# Minibinder substitutions against a Quillaja saponaria cysteine proteinase inhibitor

Target, the cysteine proteinase inhibitor from Quillaja saponaria: MSSSCRTDSVEENFVRETKDVIEKQAVYAVQEYNKEKKSNLEFKRVVSSRQQEIPRILNITLEAKLGKDIKIYEAKLVKRGATFKLEAFKPVGEGSSGSGSLPGAMFFDIED

Starting binder: QDEELFPLNGNFQFEFEFEPDGTTALRVEAIDPDGTQIRYRVKIINDTGRVIPDFIITRRGRPIPLTRRLRRRILRRIRRHLRRLARIQ

All structures and outcomes here were predicted, and no binding was measured.

## Step 1: V28L/Q89V

In the starting binder, the first template, strand residue V28 had no steady target contact and terminal Q89 grazed target Y28. The variant ranked about the same. V89 rested against target Q25 while L28 stayed clear, suggesting that both positions were peripheral.

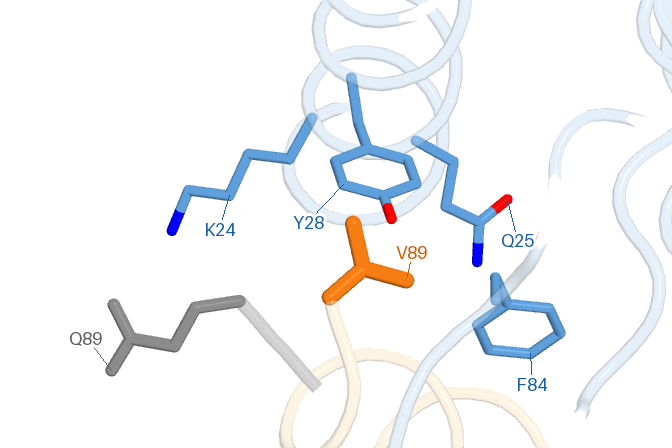
Q89V near target K24, Q25, Y28 and F84, with the old side chain gray, the new one orange and target residues blue. Only one of the repeated predictions is pictured each time, with dashes for its possible hydrogen bonds; the description keeps to bonds found in a majority of the models.

## Step 2: Q13H/Y40F/I78D

Q13, on the binder's first strand, brushed target Q51 and Q52, Y40 had no steady partner, and helical I78 lay against target F14. The design ranked far worse, with no reliable placement on the target. A charged aspartate beside an aromatic ring was a plausible cause, though it was not tested alone.

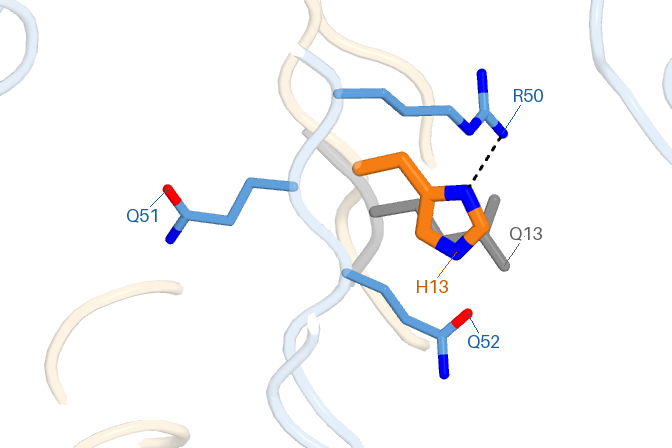
Q13H with target R50, Q51 and Q52.

## Step 3: E15M/L26N/I44L

These substitutions fell on three binder strands, where E15 skimmed target S49 and R50, L26 touched target F14, and I44 met target V15. The modelled interface deteriorated sharply, leaving the binding mode uncertain. Polar N26 may have suited the hydrophobic face of the target helix poorly, but the other substitutions could have contributed.

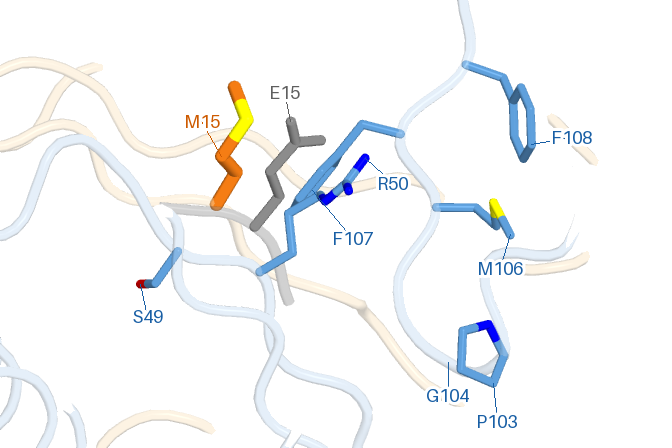
E15M near target S49, R50, F107 and F108.

## Step 4: Q13Y/R50K/L82M

Binder Q13 lightly touched target Q51 and Q52, loop residue R50 had no lasting contact, and helical L82 covered target F14 and T18. The ranking held level. Y13 leaned on target Q52, K50 remained free, and M82 kept leucine's partners, as might be expected of a similarly sized nonpolar side chain.

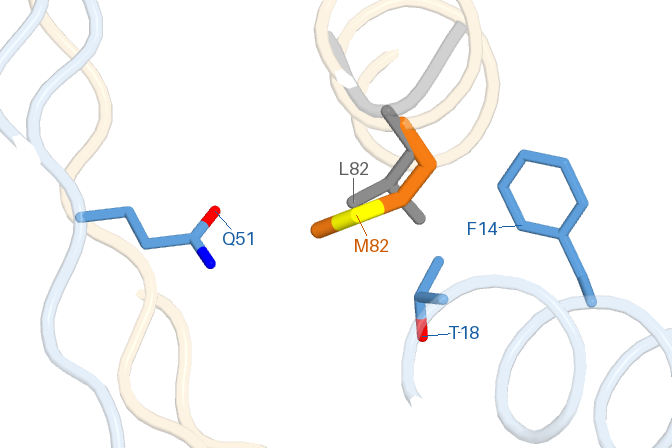
L82M with target F14, T18 and Q51.

## Step 5: I52K/A86V

Loop residue I52 only just reached target E11, as helical A86 did target V21. The modelled interface was essentially unchanged. K52 formed no steady salt bridge. V86 settled against target V21, but binder I88 lost target K79 and F84, so gains and losses may have cancelled.

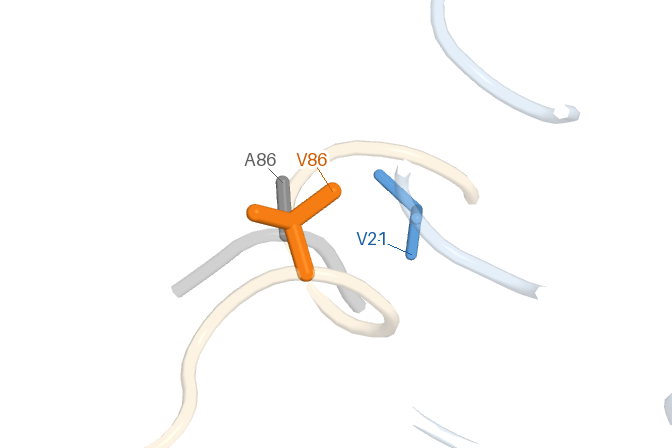
A86V beside target V21.

## Step 6: Q13L/E15Y/I78L

Binder Q13 and E15 lay loosely along the target strand from S49 to Q52, and I78 contacted target F14. This combination ranked neither better nor worse. L13 packed against target R50 and Q52, and Y15 against target R50, while L78 let go of target F14. Added packing along the strand may have offset that loss.

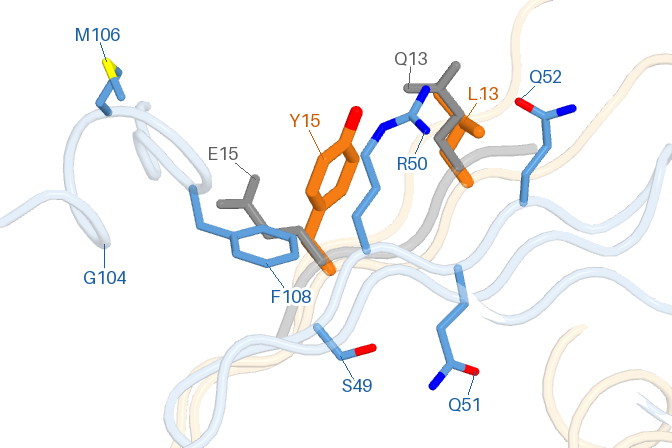
E15Y and Q13L near target S49, R50, Q51 and Q52.

## Step 7: E15I/L26K/V28S

Binder E15 grazed target S49 and R50, L26 rested on target F14, and V28 had no steady partner. The variant ranked worse and could not be placed confidently. As in step 3, position 26 had become polar, hinting that target F14 needed a nonpolar neighbour there.

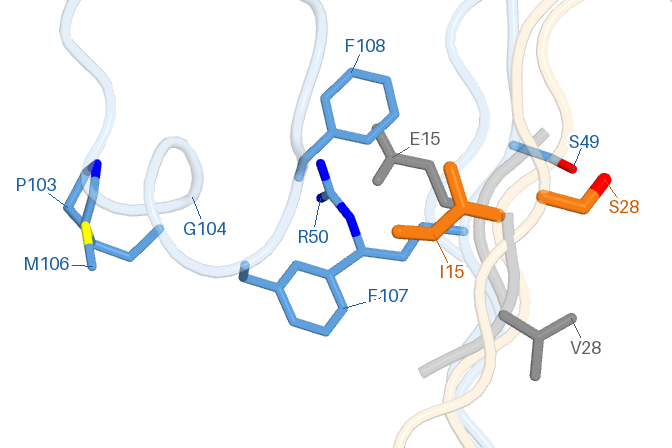
E15I and V28S, with target S49, R50, F107 and F108.

## Step 8: L75F/L82W

On the binder helix, L75 made no steady contact and L82 touched target F14 and T18. The modelled interface improved, and this design became the template.

The binder shifted, and F75 packed against target V10, E11 and F14. W82 kept leucine's partners, reached target I22 and Q51, and hydrogen-bonded to target T18. Binder R83 gained a salt bridge to target E17, while binder R77 lost one to target E53. The large rings probably filled space along the target helix that leucine could not, though their separate effects were unknown.

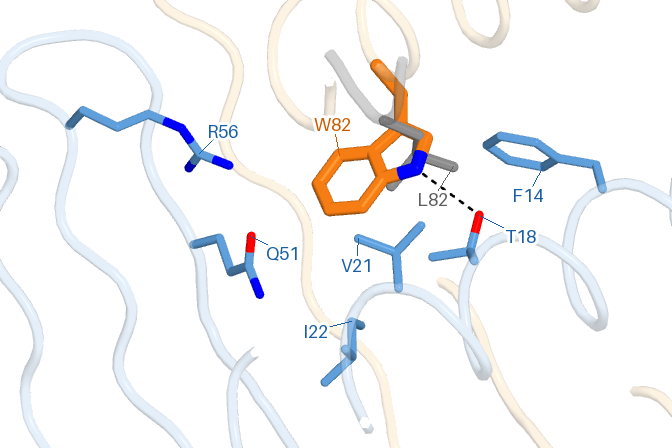
L82W among target F14, T18, V21, I22, Q51 and R56.

## Step 9: E17V/L85F

Binder E17 brushed target V47 and S48. Helical L85 lay on target E53, its backbone hydrogen-bonded to target R56. The design ranked worse. V17 remained a marginal contact, while F85 spread across target Q51 to E53, R56, I57 and F84. The binder moved and its F12 lost backbone pairing with target E53, so the added bulk may have pried the strands apart.

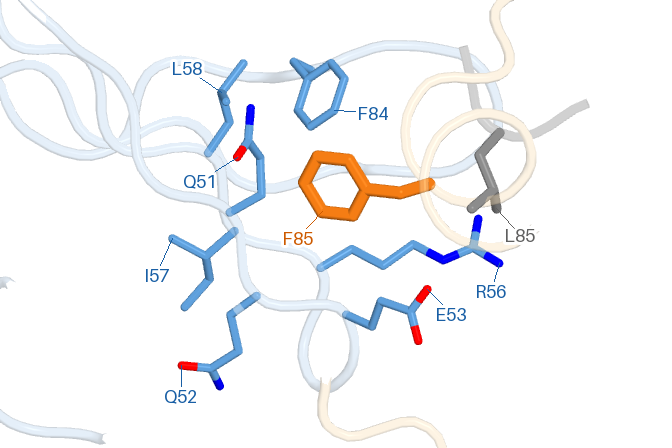
L85F with target Q51, Q52, E53, R56, I57 and F84.

## Step 10: F18E/H81R

Binder F18, at the end of the first strand, packed against target K19, I22 and V46, and helical H81 hydrogen-bonded to target E53. There was no appreciable change in rank. E18 kept the backbone pairing with target V47 and formed a salt bridge to target K19, while R81 formed one to target E53. These charge pairs may have compensated for the missing ring.

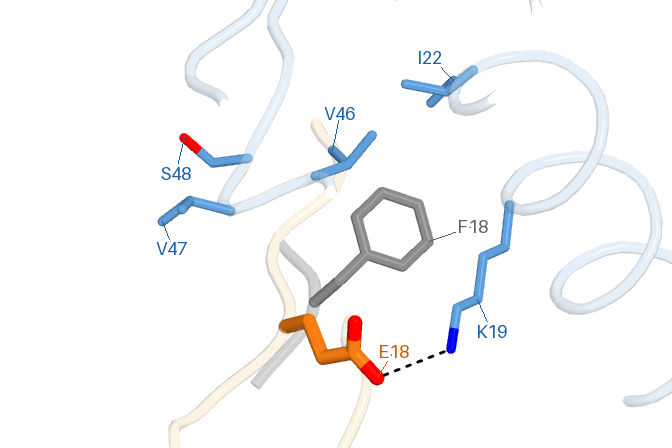
F18E near target K19, I22, V46 and V47.

## Step 11: F16H/F18L

Binder F16 sat against target T18 and I22, and F18 against target K19, I22 and V46. The modelled interface deteriorated. Both positions kept their backbone pairing, but H16 traded target T18 for K19, and L18 lost the side-chain packing. Poorer hydrophobic cover, without a compensating salt bridge, was the likely reason.

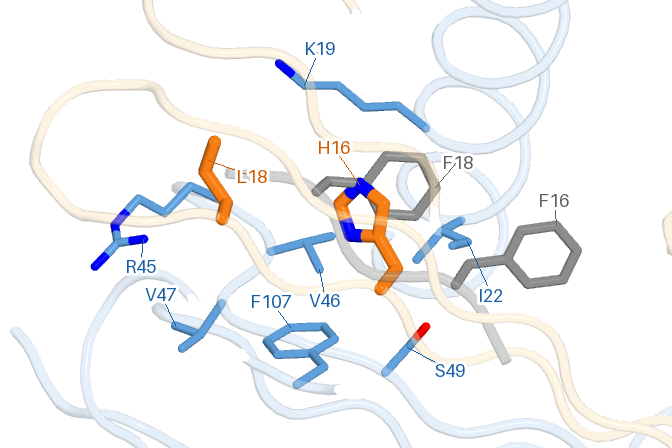
F18L and F16H with target K19, I22, V46, V47 and S49.

## Step 12: E17V

Binder E17 made only glancing contact with target V47 and S48. With this substitution alone, the design ranked level with the template. V17 touched the same residues just as lightly, which pointed to L85F as the main liability in step 9.

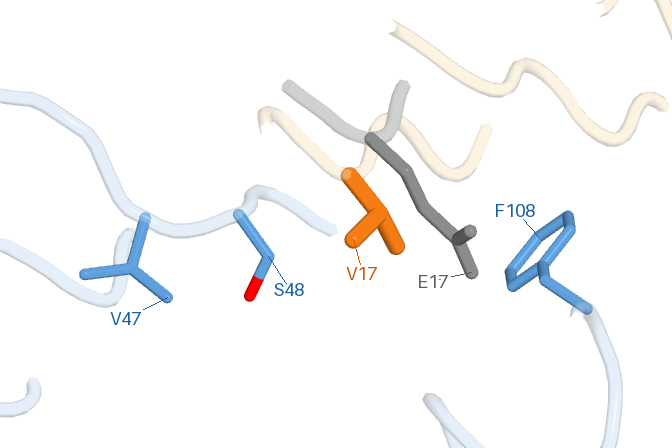
E17V near target V47, S48 and F108.

## Step 13: E15Y/Y40K/I44N

Binder E15 rested on target R50. On the third strand, Y40 grazed target E11 and I44 packed against target E12 and V15. The result ranked far worse, and no dependable complex emerged. Since Y15 had been tolerated in step 6, suspicion fell on the other two substitutions, perhaps through lost nonpolar packing or a disturbed binder sheet.

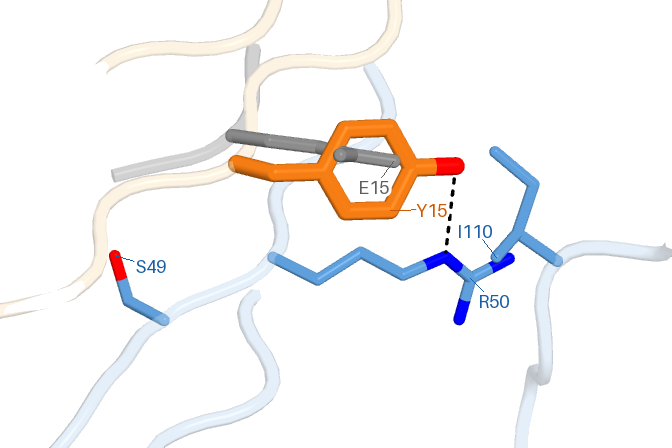
E15Y with target S49, R50 and I110.

## Step 14: F14V

Binder F14 paired with target Q51 through its backbone. The substitution ranked worse. V14 kept that pairing, but binder P20 and H81 lost packing against target R45 and E53, respectively. The ring may have supported the binder's own structure, although the contacts did not establish this.

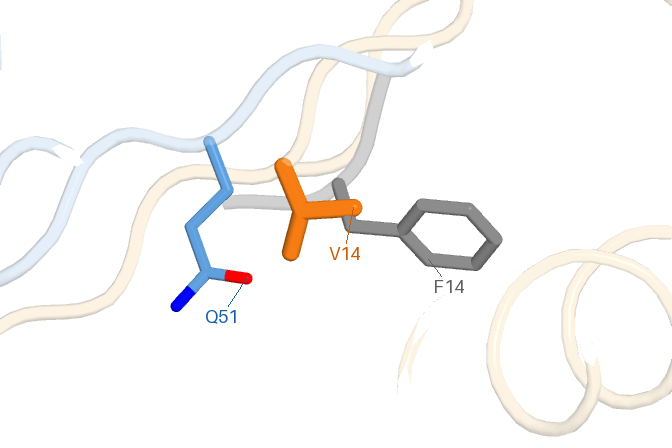
F14V opposite target Q51.

## Step 15: E17V/P53R/H81R

Binder E17 skimmed target V47 and S48, P53 on the fourth strand had no steady partner, and H81 hydrogen-bonded to target E53. This design ranked better and became the template.

In a shifted pose, V17 packed against target S48, R53 formed a salt bridge to target E11, and R81 formed one to target E53. Matching these acidic residues probably helped. E17V and H81R had each appeared in steps that left the rank unchanged, making P53R a candidate, but it was never isolated.

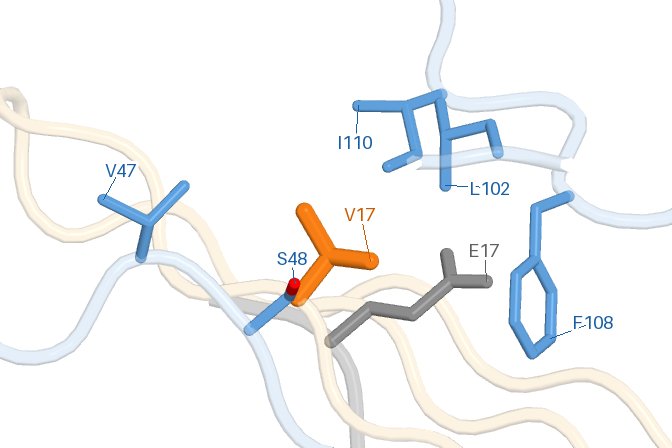
E17V with target V47, S48, L102, F108 and I110.

## Step 16: I56R

Binder I56, on the fourth strand, had no steady contact with the target. The modelled interface improved greatly, and the substitution was carried into the template.

The new arginine only grazed target D112. The binder repositioned, however: its R41 formed a salt bridge to target D112, its E15 regained target R50, and its R53 lost the bridge to target E11. Extra positive charge may have attracted the target's acidic tail, but direct contact did not explain so large a gain.

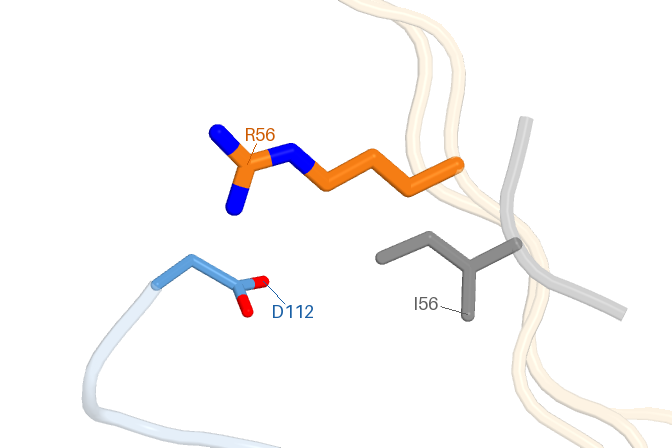
I56R near target D112.

## Step 17: F12M/E29R/I88L

Binder F12 packed against target E53 and paired with its backbone, E29 had no steady partner, and I88 lay on target E17 and V21. The variant ranked far worse. As the pose shifted, M12 kept the backbone bonds but lost the packing, R29 merely brushed target F107, and L88 left the target helix, its backbone bonding to target K79. Lost packing at either position may have been responsible.

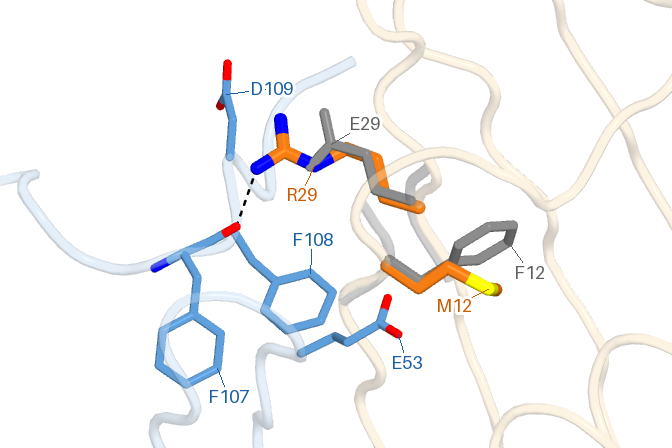
F12M and E29R with target E53, F107, F108 and D109.

## What the predictions favored

The best design, from step 16, carried E17V/P53R/I56R/L75F/H81R/L82W and ranked far better than the start, with a confidently predicted interface.

Final binder: QDEELFPLNGNFQFEFVFEPDGTTALRVEAIDPDGTQIRYRVKIINDTGRVIRDFRITRRGRPIPLTRRLRRRIFRRIRRRWRRLARIQ

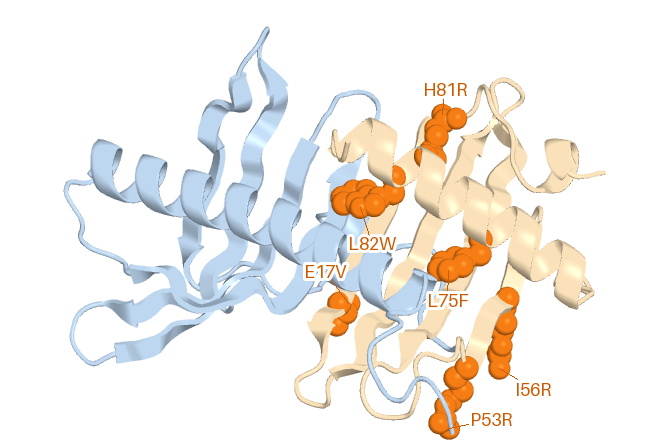
The final complex, with the target pale blue, the binder pale orange and side chains that differ from the start as orange spheres.

The predictions favored a binder strand paired along the target's sheet, with binder F12, F14, F16 and F18 hydrogen-bonded through their backbones to target E53, Q51, S49 and V47. Phenylalanine was the safest choice at these positions, although glutamate at 18 was tolerated alongside H81R. Binder positions 13, 15 and 17 appeared more permissive.

The target helix, especially F14, V15, T18 and I22, appeared to want hydrophobic cover, supplied by binder F16, L26, I44 and W82, with F75 nearby at target E11. Around that core, the models favored arginines near acidic target residues: binder R81 at E53, R83 at E17, and R41 and R56 toward D112.

The predictions argued against shrinking binder F14, placing a bulky ring at 85 and, less certainly because these came in combinations, putting polar or charged side chains at 26, 44 or 78. Extra contacts offered no predicted benefit when they came at the expense of strand pairing.